A tryptophan flanked by aspartates marks the binding site on this target, a type II toxin-antitoxin system RelE/ParE family toxin from Actinomyces. The site spans two helices and a short strand.

Target sequence: MSAEIVYSTDALVDLDEAWDFTVETSGDPDLAFQQVDALLEAVEGTRSYPLAGSRLDVVVGTPTDSRYVVAGRLLAVYSIEEHFIRVDRIFDTRQDWVSVLVRRG

Starting minibinder, 84 residues: SRIDELATKIVQVIASARADPKNDESAVKQLQEIKKALEEELEANKGDKELASAIASYIFFAEKMIEYFKQKVKERKAEEALHN

The predicted pose of the binder on its target:
């Protein structure tokens, strides 16, 4: 049963870094906003369809029930809890985010 | 936690501005209030370096959103002035 969506501390730090990277590389804060907004909209969709995201265990090769959704250049890793969905991390799809995630976990 | 709640409020303000661009001034005000609350949390937790660093990152993101929405307000009002 989908319920609330909660963003972890790590996820908002990740989002801040993604904003900076986009502004640094494009010079365009409207593009940065569009990318953040698209990701947040994709995350909102998990409220209705929490299992629609891709399985993280296939990508990282270790047991996990976590999933991820992709919106353009950004993706969000999330966990489905009994009464809420927690966004754990946000990555740029072109970075080696699998290595970053495995190295921290 | 209070910090997780404040982070979620930032996302909620962005979603509100997505729904209606006229909410840009309200977004600035709400983000300024959230930033102030985060500054209080930073002071309260300055002895925990990892947590303080995370809170500082939230403050930086809030500032970027404030600057972004302030620019959108300025652009909207300039456009309105051309039609008056």
């Amino acid at each position: 049963m989908s319920a609330e969506i909660v963003y972890s501390t790590d996820a908002l730090v990740d989002l801040d870094e993604a904003w900076d990277f986009t502004v640094e590389t494009s010079g365009d804060p409207d593009l940065a906003f569009q990318q953040v907004d698209a990701l947040l909209e994709a995350v909102e969709g998990t409220r209705s369809y929490p299992l629609a995201g891709s399985r993280l265990d296939v990508v990282v090769g270790t047991p996990t029930d976590s999933r991820y959704v992709v919106a353009g250049r950004l993706l969000a890793v999330y966990s489905i809890e009994e009464h809420f969905i927690r966004v754990d991390r946000i990555f740029d799809t072109r970075q080696d985010w699998v290595s970053v995630l495995v190295r921290r976990g | 936690s209070r910090i997780d709640e404040l982070a979620t409020k930032i996302v909620q303000v962005i979603a509100s501005a997505r729904a209606d661009p006229k909410n840009d001034e309200s977004a600035v005000k709400q983000l300024q209030e959230i930033k102030k609350a985060l500054e209080e949390e930073l002071e309260a937790n300055k002895g925990d370096k990892e947590l303080a660093s995370a809170i500082a990152s939230y403050i930086f993101f809030a500032e970027k959103m404030i600057e972004y929405f302030k620019q959108k307000v300025k652009e909207r009002k300039a456009e309105e002035a051309l039609h008056n």

All structures and outcomes here were predicted by a model, not measured, and real binding may differ.

At the start, binder helix 1 lay against target Tyr7, Leu12, Phe33, Asp37 and Leu40. Helix 3 covered the target's tryptophan, Trp19, and paired its lysines with target Asp16, Asp20 and Asp30. Every swap below was in the binder, and each mutant was compared with the baseline, the best design up to that point.

## Mutant 1

Arg18→Phe + Phe61→Leu made a far poorer predicted binder. Arg18 in helix 1 had formed a salt bridge with target Asp37, while Phe61 in helix 3 had rested on target Leu12, Leu15 and Asp16. The mutant could not be placed reliably. Losing the charge pair was a plausible cause, though neither swap was tested alone.

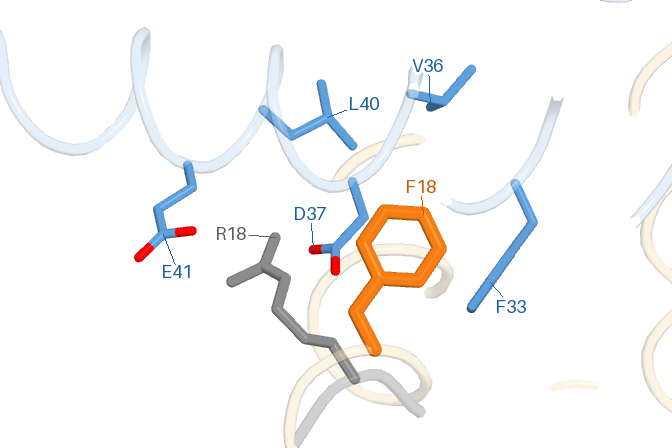
Arg18→Phe near target Phe33, Asp37 and Glu41, with the old side chain gray, the new one orange and target residues blue. In every panel, a dashed line is a polar contact in that particular model; the text goes by what most predictions agree on, which may be fewer bonds.

## Mutant 2

With Thr8→Tyr + Ile14→Gln, the design was much less likely to bind, by the model. In helix 1, Thr8 had skimmed the target strand and Ile14 had leaned on target Phe33 and Leu40. No dependable complex emerged. Tyrosine may have crowded the strand, or polar glutamine may have suited the hydrophobic patch badly.

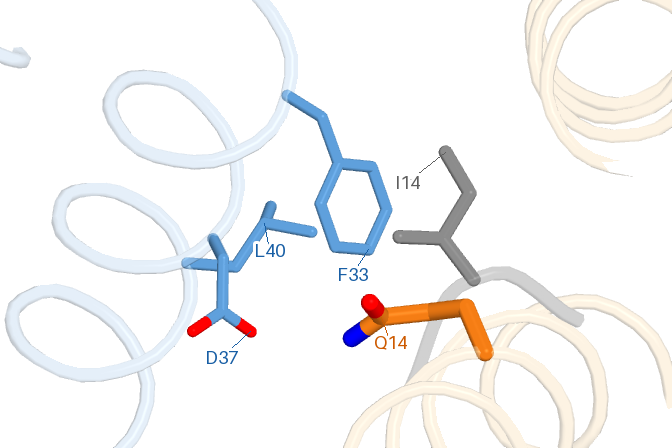
Ile14→Gln beside target Phe33, Asp37 and Leu40.

## Mutant 3

Ile3→Ser + Ala15→Asn + Asp24→Arg greatly improved the modelled interface and became the baseline. In helix 1, Ala15 had lacked a steady partner, whereas the Asn15 amide hydrogen-bonded to target Glu44. Ser3, like the isoleucine before it, only grazed target Thr9, and Arg24 in helix 2 just reached target Phe33.

Elsewhere, binder Asp4 and Tyr58 gained hydrogen bonds to target Thr9 and binder Arg18 met target Leu40, while binder Ile14 left target Phe33. The added polar contacts may explain the gain, but no single swap could be credited.

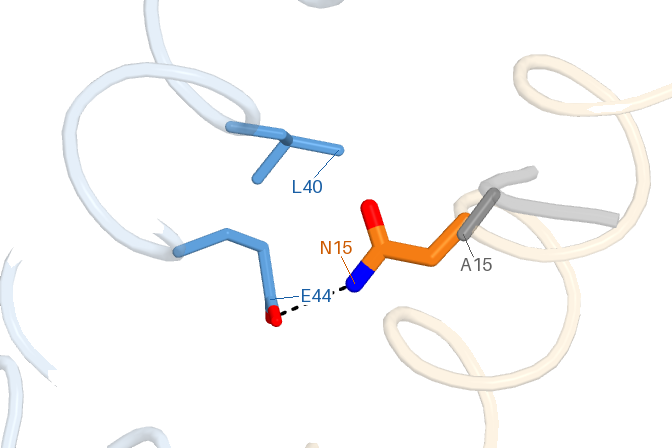
Ala15→Asn with target Leu40 and Glu44.

## Mutant 4

Thr8→Tyr + Phe61→Asn gave a much poorer predicted binder. In the new baseline, Thr8 had hydrogen-bonded to the backbone of target Tyr7, and Phe61 had covered target Leu12, Leu15, Asp16 and Trp19. The mutant's placement was uncertain, but asparagine seemed too small and polar for that surface, and tyrosine too long to keep the backbone bond.

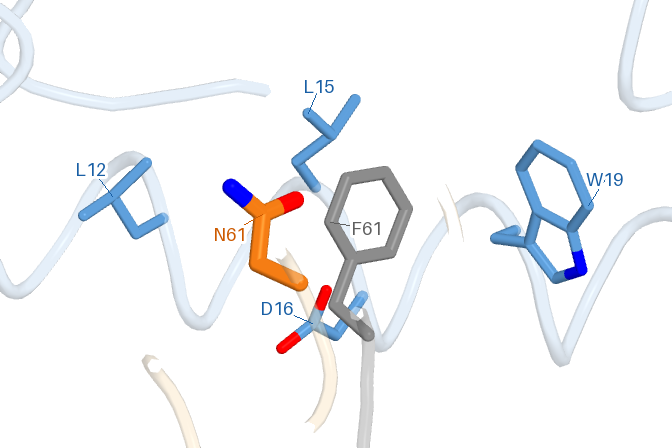
Phe61→Asn among target Leu12, Leu15, Asp16 and Trp19.

## Mutant 5

Ala7→Leu + Tyr58→Ser left the design about as likely to bind, by the model, and was not kept. Leu7 in helix 1 retained alanine's contact with target Leu12 and added Thr9. Ser58 in helix 3 gave up tyrosine's hold on target Thr9 and only brushed Leu12. Binder Asp4 also lost a hydrogen bond to target Thr9. Added bulk on one helix may have offset its removal from the other.

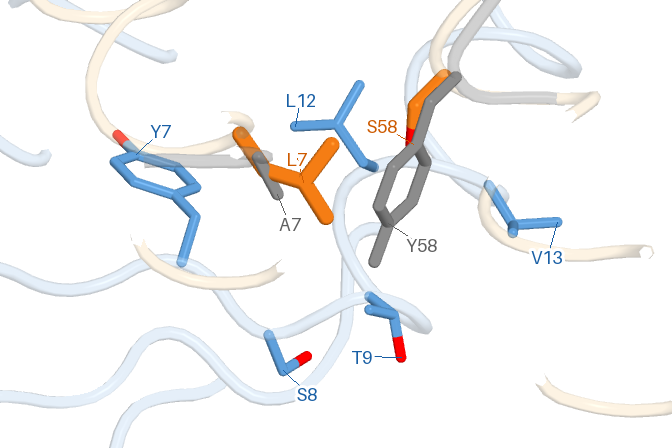
Ala7→Leu + Tyr58→Ser around target Thr9, Leu12 and Val13.

## Mutant 6

Asp4→Glu + Val11→Leu produced a comparable predicted binder, so the baseline stood. In helix 1, Glu4 lay against target Ser8 without aspartate's hydrogen bonds to target Thr9. Leu11 kept valine's contacts with target Tyr7 and Leu40 and extended to Leu12, perhaps repaying the lost bonds with hydrophobic contact.

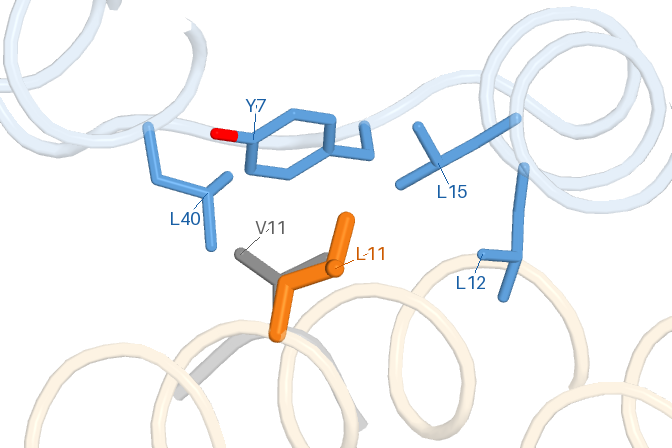
Val11→Leu facing target Tyr7, Leu12, Leu15 and Leu40.

## Mutant 7

After Asp4→Asn + Asn15→Arg + Phe60→Tyr, the modelled interface deteriorated sharply. Arg15 replaced the hydrogen bond to target Glu44 with a salt bridge, and position 60 in helix 3 stayed marginal to target Asp16. However, binder positions 4 and 58 both lost their hydrogen bonds to target Thr9. The new charge pair apparently could not make up for the other changes.

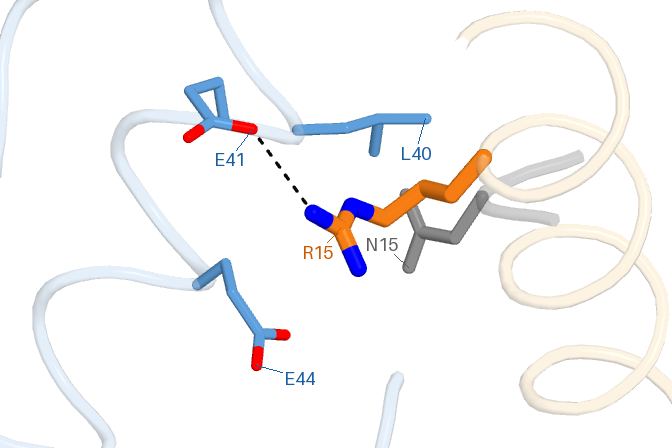
Asn15→Arg beside target Leu40, Glu41 and Glu44.

## Mutant 8

Val11→Tyr + Asn15→Tyr + Arg18→Tyr was far less likely to bind, by the model. Tyr11 gained contacts, including hydrogen bonds to the backbone of target Ala11 and Leu12. Tyr15 and Tyr18 still touched target Glu44 and Asp37, but the respective hydrogen bond and salt bridge were gone. Aromatic rings probably served this acidic stretch poorly.

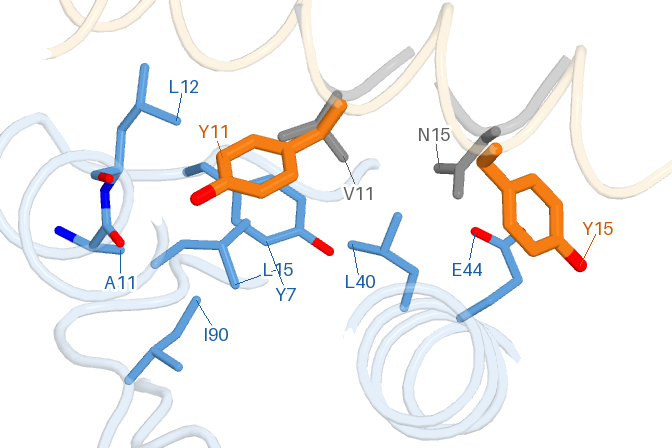
Val11→Tyr + Asn15→Tyr with target Tyr7, Ala11, Leu12, Leu40 and Glu44.

## Mutant 9

Val11→Met + Arg18→Tyr + Met65→Leu yielded a far poorer predicted binder, with no trustworthy bound arrangement. Arg18 had stretched across target Phe33, Leu40 and Glu41 while pairing with Asp37. Val11 had met target Tyr7 and Leu40, and Met65 in helix 3 had touched target Trp19. Removing arginine's charge was again a suspect, although the reshaped hydrophobic side chains could have contributed.

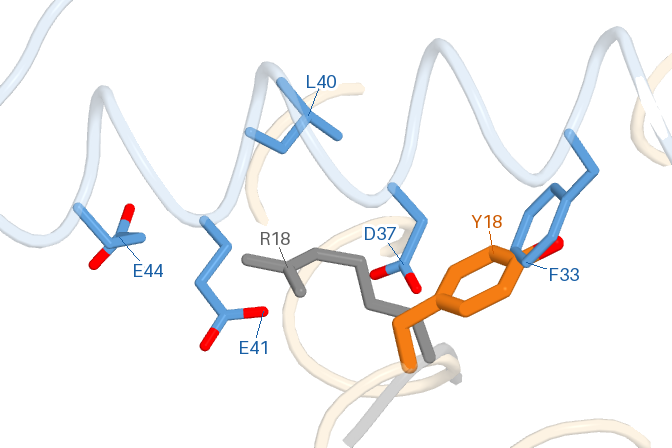
Arg18→Tyr laid onto the earlier design's pose, near target Phe33, Asp37 and Glu41.

## Mutant 10

Thr8→Leu + Lys64→Val made binding much less likely, by the model. Lys64 in helix 3 had bridged target Asp16 and Asp20 while lying along Trp19, and Thr8 had bonded to the target strand. The model settled on no clear complex, possibly because neither nonpolar replacement could supply those polar links.

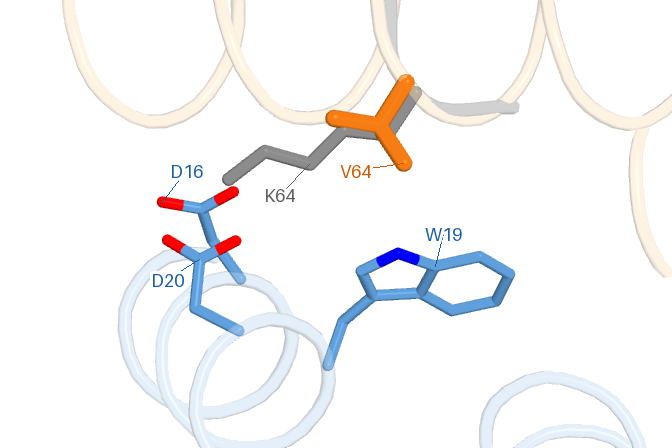
Lys64→Val superimposed on the earlier design's pose, with target Asp16, Trp19 and Asp20.

## Mutant 11

Tyr58→His + Phe61→Met was a far better predicted binder, and both swaps entered the baseline. His58 stayed against target Thr9 and Leu12, without tyrosine's hydrogen bond. Met61 covered target Leu12, Leu15 and Asp16, but no longer Trp19.

These direct contacts did not explain the gain. Smaller histidine and flexible methionine may have let the helices seat better, since binder Ser3 and Asp4 gained hydrogen bonds to target Thr9, as did binder Ser57 to target Asp16.

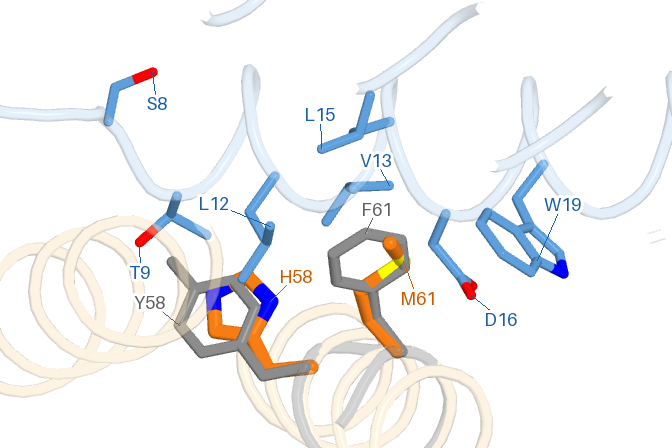
Tyr58→His + Phe61→Met along target Thr9, Leu12, Leu15 and Asp16.

## Mutant 12

With Arg18→Lys + His58→Val + Tyr68→Glu, the modelled interface held roughly level, and the baseline was retained. Lys18 preserved arginine's salt bridges to target Asp37 and Glu41, suggesting that charge mattered more than its wider contacts. Val58 kept only target Leu12. Glu68 in helix 3 still touched target Trp19, Pro29 and Phe33, but put a like charge near target Asp30, which lost its bonds to binder positions 68 and 72. Why this cost so little was unclear.

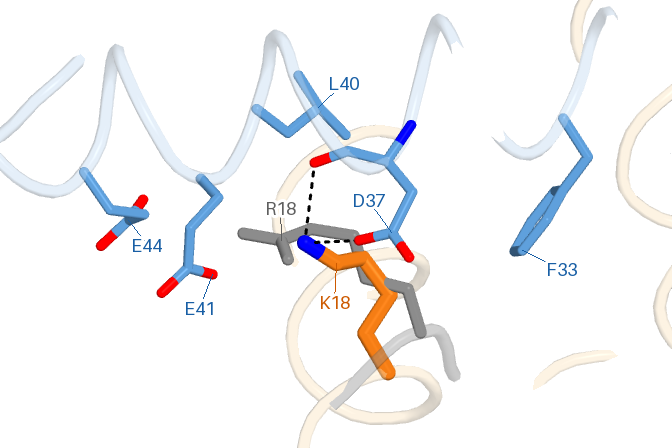
Arg18→Lys near target Phe33, Asp37, Leu40 and Glu41.

## Mutant 13

Asp4→Leu + Ala54→Arg caused the modelled interface to deteriorate greatly. Arg54 in helix 3 met target Thr9 and Val13 more fully than alanine had. Leu4 made only glancing contact, however, and the hydrogen bonds from binder positions 3 and 4 to target Thr9 vanished. That polar network was probably worth more than the added contact.

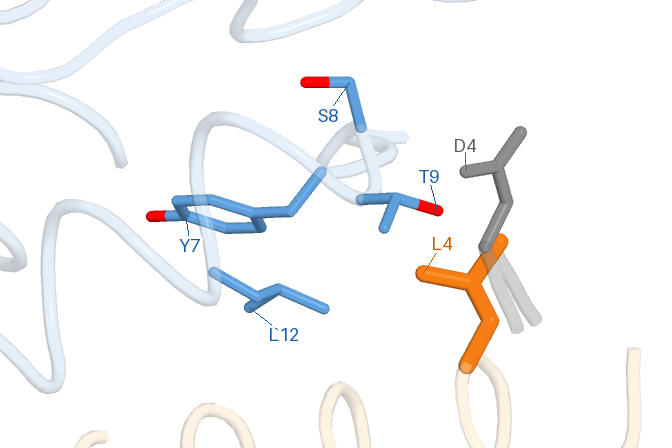
Asp4→Leu beside target Tyr7, Ser8, Thr9 and Leu12.

## Mutant 14

The Ile10→Asn + Phe60→Tyr mutant was far less likely to bind, by the model, and had no well-defined position on the target. Ile10 in helix 1 had sat against target Leu12, where a polar amide would presumably fit poorly. Phe60 had scarcely reached target Asp16, but its swap also appeared in mutant 7 and could not be assumed harmless.

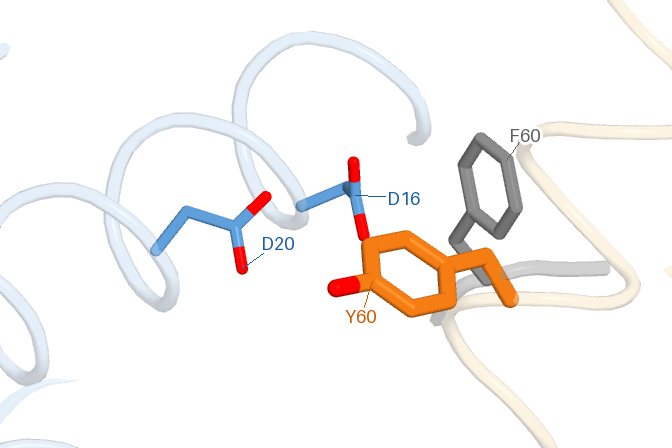
Phe60→Tyr with target Asp16 and Asp20.

## Mutant 15

Ser57→Tyr + Met65→Tyr + Tyr68→His, all in helix 3, made a much poorer predicted binder. Ser57 had touched target Val13 and bonded to Asp16. Met65 and Tyr68 had shared target Trp19 and Phe33, with Tyr68 also bonding to target Asp30. The new tyrosines may have overfilled this face, though there was no reliable structure to show it.

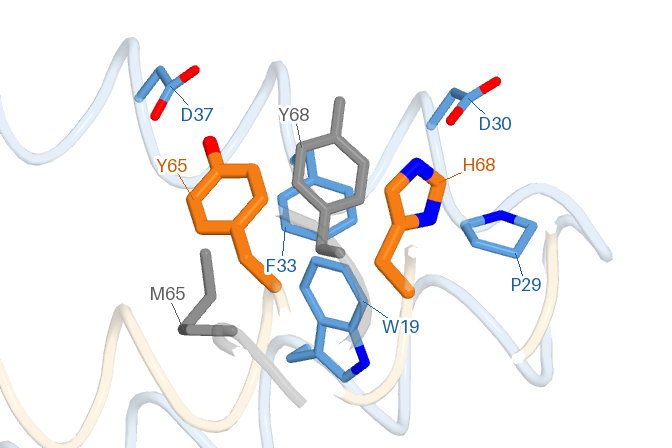
Met65→Tyr + Tyr68→His around target Trp19, Pro29, Asp30 and Phe33.

## Mutant 16

Ala7→Leu + Thr8→Tyr + Tyr68→His left the design far less likely to bind, by the model, and its docking unresolved. Ala7 had touched target Leu12, Thr8 had held target Val6 and Tyr7, and Tyr68 had covered the patch around target Trp19. Leu7 had been tolerated in mutant 5, so suspicion fell more on the other two swaps.

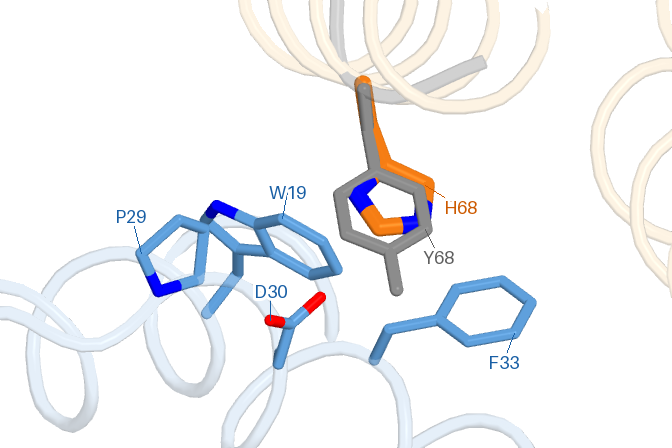
Tyr68→His laid onto the earlier design's pose, beside target Trp19, Pro29, Asp30 and Phe33.

## The best design and what the target favored

Mutant 11 ranked highest and was a far better predicted binder than the start. It carried Ile3→Ser + Ala15→Asn + Asp24→Arg + Tyr58→His + Phe61→Met.

Final sequence: SRSDELATKIVQVINSARADPKNRESAVKQLQEIKKALEEELEANKGDKELASAIASHIFMAEKMIEYFKQKVKERKAEEALHN

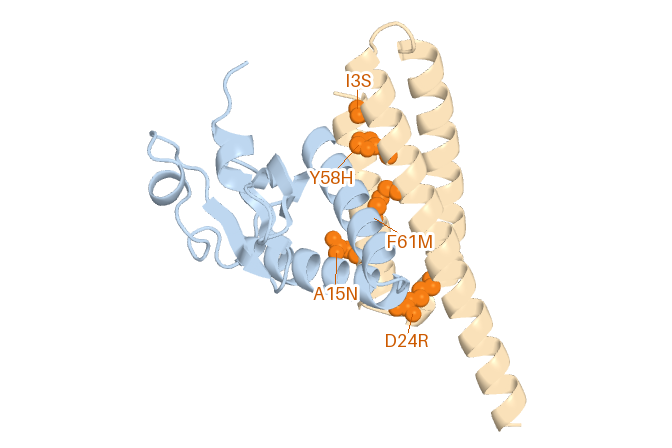
The whole final complex, with the target pale blue, the binder pale orange and side chains that differ from the start as orange spheres.

The predictions favored a hydrophobic center of moderate bulk. Binder Ala7, Ile10, His58 and Met61 surrounded target Leu12, binder Val11 and Ile14 covered target Leu40, and binder Met65, Tyr68 and Phe69 lined the patch formed by target Trp19 and Phe33.

Around that center, they favored short hydrogen-bonding side chains: Ser3 and Asp4 for target Thr9, Thr8 for the target strand, Asn15 for target Glu44 and Ser57 for target Asp16. Positive charges at binder positions 18 and 64 matched the target's Asp37/Glu41 and Asp16/Asp20 pairs, while position 58 accepted varied side chains.

The model disfavored designs with aromatics at binder position 18, bulky residues at 8, polar amides at 10, 14 or 61, nonpolar residues at 4 or 64, or tyrosine at 57, 60 or 65. Because every swap came with others, each of these preferences remains an inference.